# Stepwise Design of an Antibody Fv against a Bacterial Endonuclease

The target is an endonuclease from the Bacteroidota/Chlorobiota group.

Target sequence: MFQVYALYSPRFDEIYIGYSTNAKKRLASHNNERNKSYTKRYRPWKIVFTEEFDTRSEAMRRERELKTAKGREYVWSKVKEMFG

Starting antibody Fv, heavy chain then light chain, each numbered sequentially from 1: VH: DVQLQESGPSLVKPSQTLSLTCSVTGDSIRNYGWSWIRKFPGNRLEYMGYVSRVGFTFYNPSLKSRISITRDTSKNQYYLDLNSVTTEDTATYYCANLALDYWGQGTLVTVSA VL: DIVLTQSPATLSVTPGNSVSLSCRASQSIGDYLHWYQQKSHESPRLLIKFASTLESGIPSRFSGSGSGTDFTLSINSVETEDFGMYFCQQAISLLATFGGGTKLEIK

Folding the sequences together gives this model.
């Protein structure tokens, strides 16, 4: 089971899109003080939504879709629903 | 180089609406979230709220019934409206980006009869 | 609400000496603590983010430390331009809150 997830950073008004087998564990990693990726500077992150897929390639395809201009608009609409 | 500048009246009467403008130069305001902060006499800072790049807002609960933050992306400006002011709203008002690493110079607003 | 308590309220120092300013949080905030300087008639200026990361353009005599509830801003060899107010700010919640400030003044 694979999860595509969208994160929101309330303090920076930023989104991040990724996939994993465990979105909650990935969220904890993104928020960790020892995080070395660019997501460190936008901590803390919150999950906006997750989507479930049976295969890795389905999740990767969906992640790429969400990273397009139209996909990002969809993610921002979900942020607005949750935080607006 | 992002720069912010507050503008608006320096004196407002009690019960009126305090209205301020933040003019932003150096980048488009649609790319970021934007905040208002105020500093009271005695140096206490209070975060007032923000508007997101997609237009939703978050307000300090202590102000929620009185505050409105809006923007006009065509003018590259965002605004504060604070309704029903009292003398306790006398403060220096700052605009800032949401991350609070770019600040305007601040504008003192006195609420007095 | 997360309360930040800064101490001392006022700190008098002779230029050239070193000082430490304290900020204590009412609950653990990890490393989500930023420090600001505000000089008379100026806006706040970000000095330190995430407890210990020096902001670009800030002199290296400034440093920050701590995690959880207890945080320290240190200024090594205070210069005359350093006098003014210092605020801590928690960045873990949507509602940013600030400490009451420490006034650094010439002795």

Every structure, contact and ranking below is computed from predicted models; none has been measured.

1. The first design makes one change, V54M in CDR-H2 of the heavy chain, and ranks about the same as its parent, the starting design. In the parent, heavy V54 packs against target W76, and M54 does the same. Elsewhere, heavy F56 loses its contact with target Y8. Both side chains are nonpolar, which probably explains why one substitutes for the other so easily. The change is not carried forward, so the starting design remains the parent.

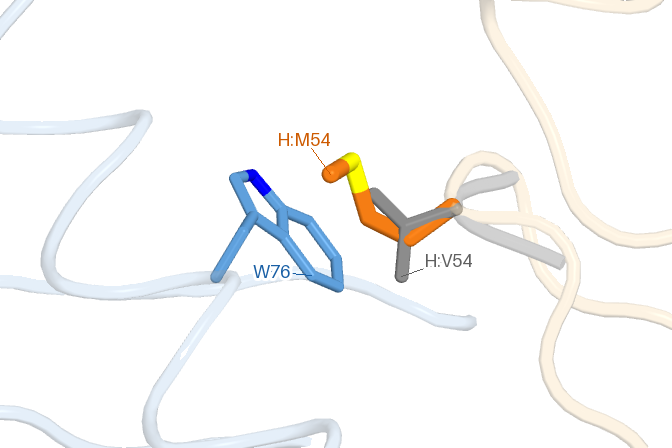
Heavy V54M beside target W76, with the old side chain in gray, the new one in orange and the target in blue. The close-ups each come from a single predicted structure, whose polar contacts are dashed; the text counts only contacts that most of the models share.

2. Two changes come together here: heavy L98Y in CDR-H3 and light Y32D in CDR-L1. Predicted binding is far weaker, and the parent stays. Heavy L98 packs on target R11, F12 and D13, and its backbone hydrogen-bonds to R11. Light Y32 uses its side chain to hydrogen-bond to the backbone of target N31 and also lies against R43 and P44. In the new design, neither replacement is placed with any confidence. Each change swaps a side chain for one of quite different polarity, which may contribute, but the pair cannot show which change does the damage.

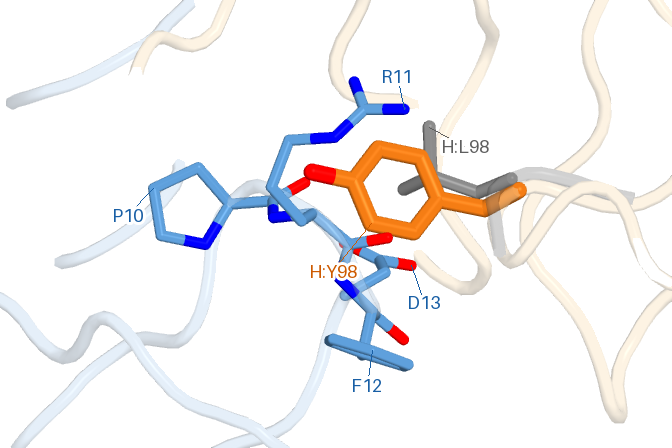
Heavy L98Y, with the variant laid onto the earlier design's pose, near target P10, R11, F12 and D13.

3. With light G30D, also in CDR-L1, the design ranks worse than the parent and is set aside. Glycine at this position comes only marginally close to target E33. Aspartate has no reliably modelled position, so its contacts cannot be read directly. A likely reason for the loss is charge: the change puts a second acidic group near an acidic target residue, where light D31 already sits close to E33.

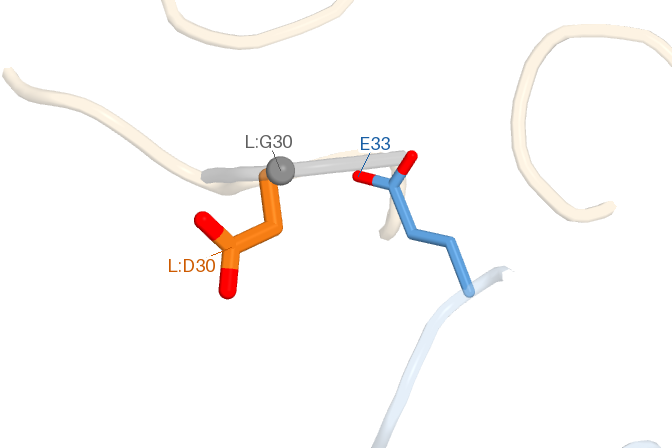
Light G30D, with the variant laid onto the earlier design's pose, near target E33.

4. Heavy F56A, in CDR-H2, is predicted to destabilize the complex, and the parent is kept. The phenylalanine lies against target Y8, V79, K80, F83 and G84, the widest set of packing contacts of any residue in the parent. The alanine has no confidently predicted place at the interface. Its side chain is far smaller, so the simplest inference is that it cannot fill the space the aromatic ring occupied.

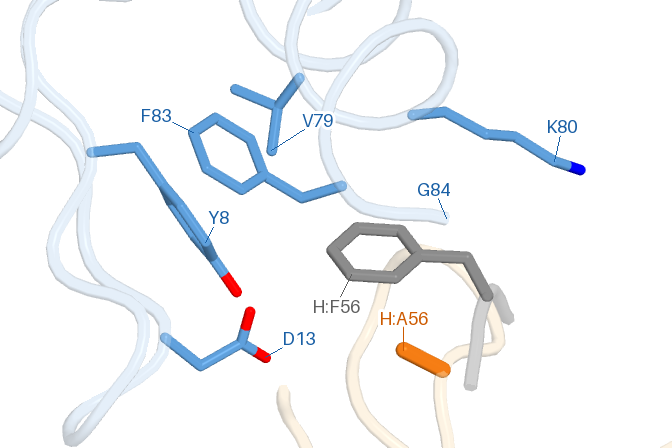
Heavy F56A near target Y8, D13, V79, K80, F83 and G84.

5. This design combines heavy V54D with heavy F56L, two changes close together in CDR-H2. It ranks far worse, and the parent is unchanged. V54 had packed on target W76, and F56 on Y8, V79, K80, F83 and G84; the model settles on no dependable position for either replacement. Putting a charged aspartate where a nonpolar side chain met tryptophan looks unfavorable, and leucine lacks the aromatic ring of phenylalanine. Still, the two were tried only together, so the loss cannot be divided between them.

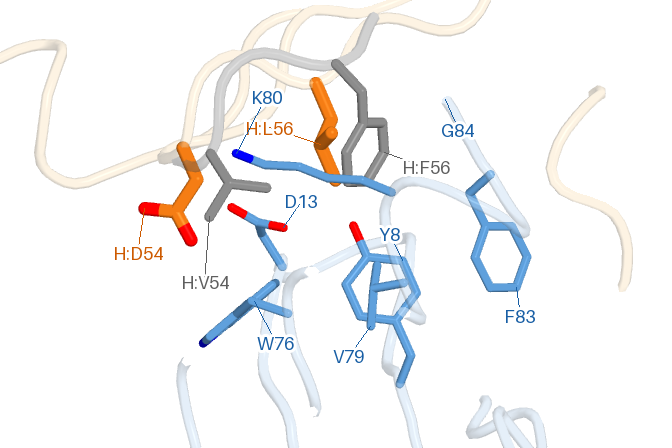
Heavy V54D and F56L near target Y8, D13, W76, V79, K80, F83 and G84.

6. Heavy L98F, a single change in CDR-H3, brings a large predicted loss and is not kept. The leucine packs on target R11, F12 and D13 while its backbone hydrogen-bonds to R11. Phenylalanine is also nonpolar, yet its pose is too uncertain to yield contacts. Since hydrophobic character is preserved, the larger size of the ring is the likelier problem: this site may have little room beyond a leucine.

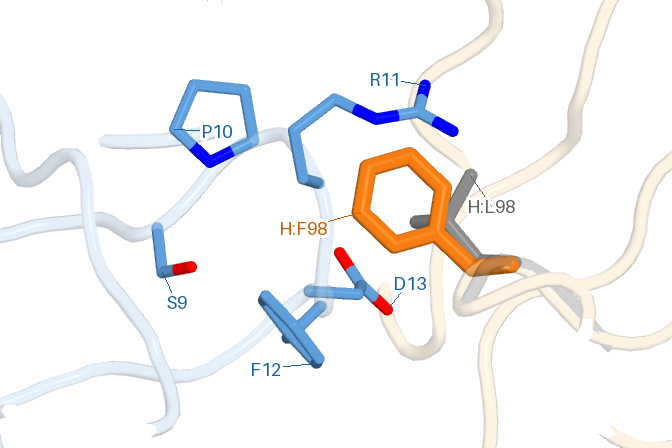
Heavy L98F, with the variant laid onto the earlier design's pose, near target S9, P10, R11, F12 and D13.

7. Heavy R53K and heavy V54M, neighbors in CDR-H2, are made together. The design ranks better and becomes the new parent. R53 formed salt bridges with target D13 and E14, hydrogen bonds with D13 through both its backbone and its side chain, and packing contacts with D13 and W76. K53 keeps both kinds of hydrogen bond, the contact with W76 and the salt bridge with E14, but not the one with D13. M54 still packs on W76. Around them, heavy Y50 gains a hydrogen bond to target Y8, heavy S52 gains one to D13, and heavy F56 reaches W76 while leaving G84. Because V54M alone made no real difference in the first design, the gain appears to need R53K, either by itself or in partnership with M54. Lysine keeps the positive charge that suits this acidic patch.

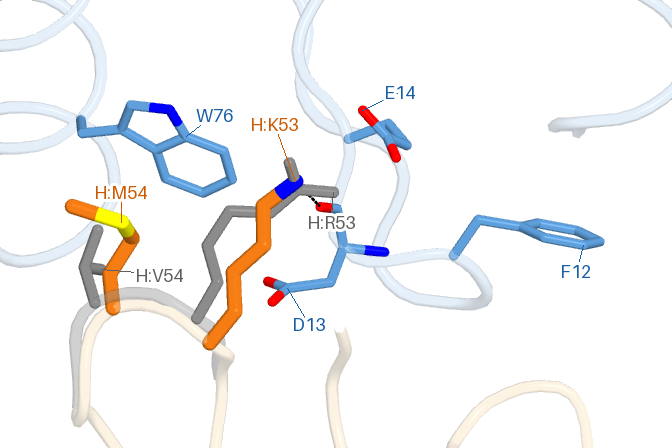
Heavy R53K and V54M near target F12, D13, E14 and W76.

8. Heavy L98N returns to the CDR-H3 position, now in the new parent, and ranks worse; leucine stays. In this parent, L98 packs on target R11, F12 and D13. N98 gives up that packing, though its backbone hydrogen-bonds to R11. Other contacts shift both ways: heavy Y47 gains a hydrogen bond and packing with R11, and heavy F56 regains G84, while heavy S52 loses its hydrogen bond to D13 and light L94 its contact with F83. The polar asparagine probably makes a poor substitute for leucine's hydrophobic packing.

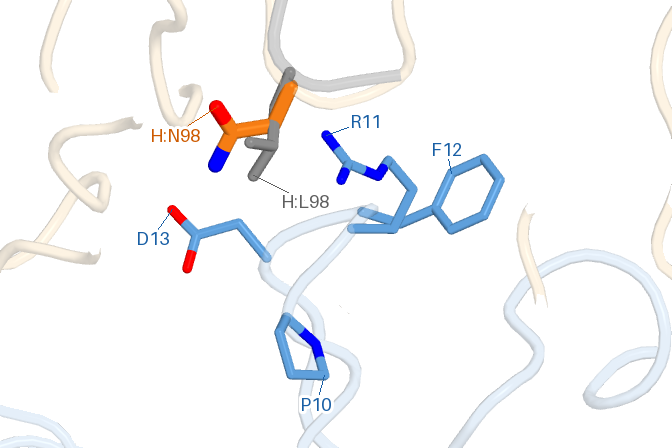
Heavy L98N near target P10, R11, F12 and D13.

9. Light D31G, in CDR-L1, is predicted to weaken binding, so the parent carries on unaltered. The aspartate forms a salt bridge with target R43, although it also sits near E33, which carries the same negative charge. Glycine removes both interactions and hardly approaches E33; light F50 loses its packing on R43 as well. The ranking suggests that the attraction to R43 is worth more than relief from E33.

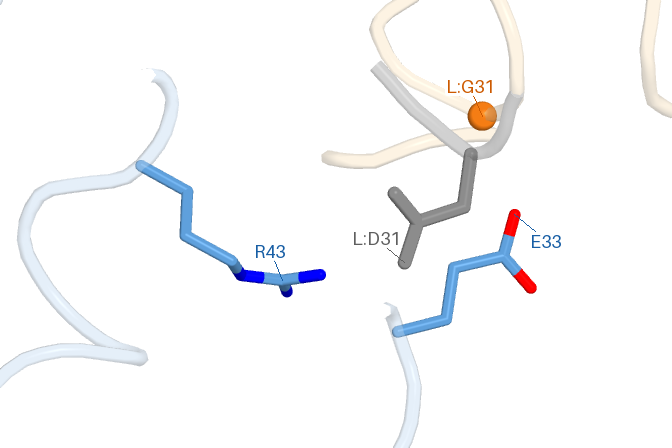
Light D31G near target E33 and R43.

10. Light S93T, in CDR-L3, gives a predicted loss and is dropped. The serine comes only slightly near target R11, and the threonine holds no lasting contact with the target. Threonine is merely a little larger and still carries a hydroxyl group, and so small a difference in contacts does not explain the result.

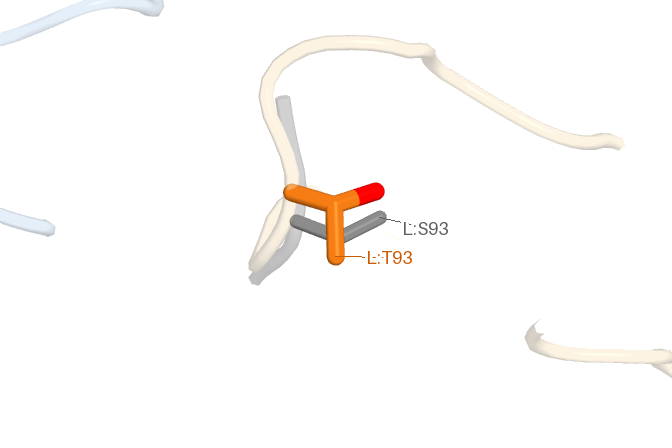
Light S93T, with no target residue close enough to be drawn.

11. Heavy G33A, in CDR-H1, is predicted to stabilize the complex, and this design becomes the parent. Glycine only grazes target D13, whereas alanine packs against it. The added methyl group is small, and a modest increase in contact at a spot with room for it is the likely source of the improvement.

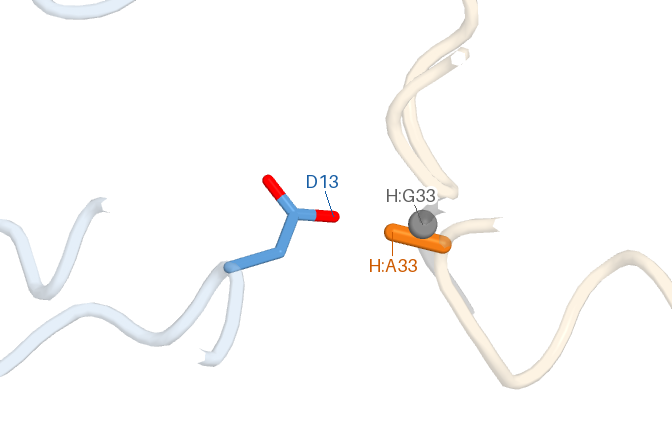
Heavy G33A near target D13.

12. Light Y32R in CDR-L1 and light F50H in CDR-L2 are introduced together. The design ranks far worse, and the parent remains in place. Y32 had hydrogen-bonded through its side chain to the backbone of target N31 and packed on R43 and P44; F50 had packed on R43. Neither new side chain is modelled with confidence. Arginine would bring positive charge toward a target surface that is already basic, which may be part of the trouble, but the separate effects of the two changes remain unknown.

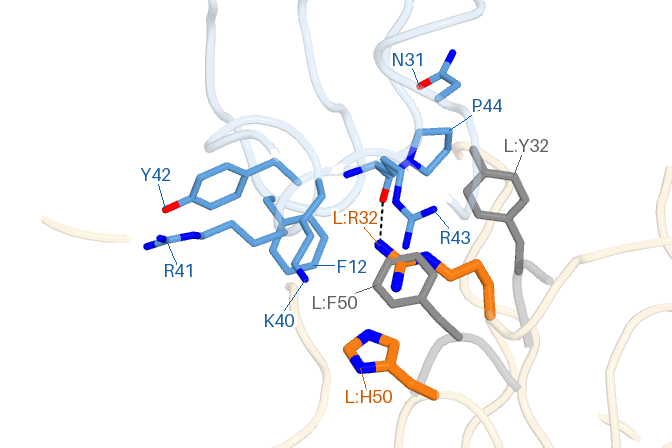
Light Y32R and F50H near target F12, N31, K40, R41, Y42, R43 and P44.

13. Light F50W, a lone change in CDR-L2, leaves the predicted ranking essentially level, and phenylalanine is retained. Both side chains pack on target R43. Each is a large aromatic, so the likely lesson is that either ring can cover the arginine, with no clear benefit from the bigger one.

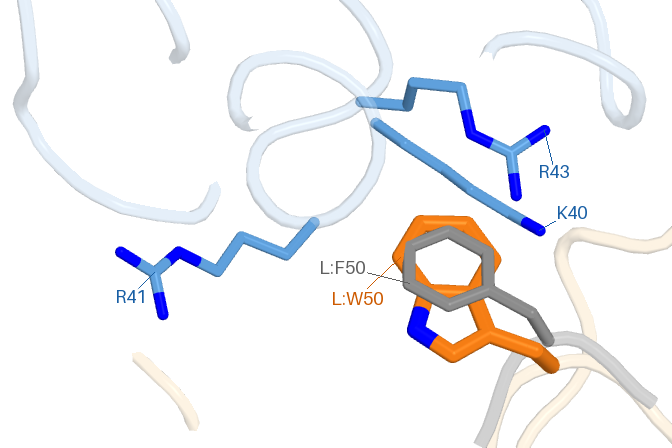
Light F50W near target K40, R41 and R43.

14. Light A96P, in CDR-L3, ranks better than its parent and replaces it. The alanine sits at the edge of contact with target R11, while the proline packs on it. As at heavy position 33, a somewhat larger side chain turns a marginal approach into a real contact, which plausibly accounts for the predicted gain.

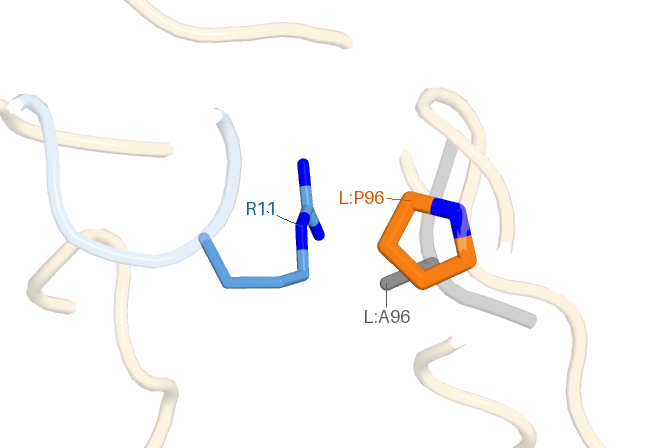
Light A96P near target R11.

15. Heavy F58V in CDR-H2 and light L94V in CDR-L3 are changed at once, and predicted binding is stronger, so both are carried forward. Heavy V58 still packs on target F83, as F58 did. Light V94 keeps L94's packing on P10 and F83 but loses the backbone hydrogen bond to R11. Light I92 gains a backbone hydrogen bond to K46, and heavy F56 no longer touches F83. These exchanges do not clearly account for the improvement, nor can it be assigned to either valine.

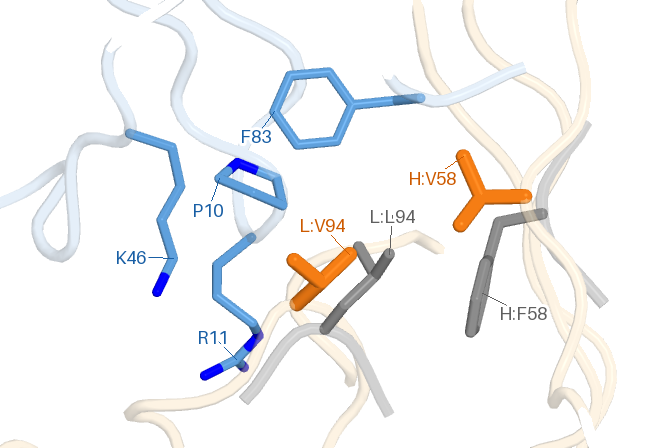
Heavy F58V and light L94V near target P10, R11, K46 and F83.

This last parent is the best design overall, and it ranks far better than the starting one. It carries G33A, R53K, V54M and F58V in the heavy chain and L94V and A96P in the light chain.

Best design, heavy chain then light chain: VH: DVQLQESGPSLVKPSQTLSLTCSVTGDSIRNYAWSWIRKFPGNRLEYMGYVSKMGFTVYNPSLKSRISITRDTSKNQYYLDLNSVTTEDTATYYCANLALDYWGQGTLVTVSA VL: DIVLTQSPATLSVTPGNSVSLSCRASQSIGDYLHWYQQKSHESPRLLIKFASTLESGIPSRFSGSGSGTDFTLSINSVETEDFGMYFCQQAISVLPTFGGGTKLEIK

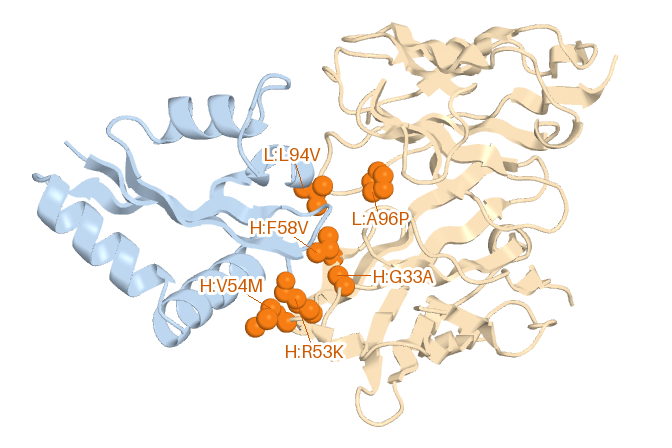
The whole final complex, with the target in pale blue, the binder in pale orange and the side chains that differ from the start as orange spheres.

What does this target want from a binder? The predictions favor a heavy chain that carries a basic residue at position 53, facing target D13 and E14, beside a nonpolar one at 54, against W76. Lysine with methionine ranks above arginine with valine, though lysine was never tested without methionine. Aspartate at 54 appeared only in a losing pair, so the case against it is suggestive. Position 56 favors phenylalanine, which spreads across Y8, W76, V79 and K80; alanine is a poor replacement, and leucine was tried only alongside another change. Position 98 favors leucine against R11, F12 and D13, since phenylalanine and asparagine each rank worse on their own. At 33, alanine is preferred to glycine.

In the light chain, the predictions favor an acid at position 31 to pair with target R43, but not another at position 30, close to E33. Position 50 calls for a large aromatic, with phenylalanine and tryptophan about equal. Tyrosine at 32 looks valuable for its contacts with N31, R43 and P44, yet its replacements, aspartate and arginine, were tested only in pairs. Proline is favored over alanine at 96, and serine over threonine at 93, the latter for no visible reason. Valines at heavy 58 and light 94 are favored as a pair, with their individual shares unresolved.

The broad advice is to match charge to the acidic and basic patches, keep well-fitted hydrophobic side chains where they already pack, and add bulk only where there appears to be room.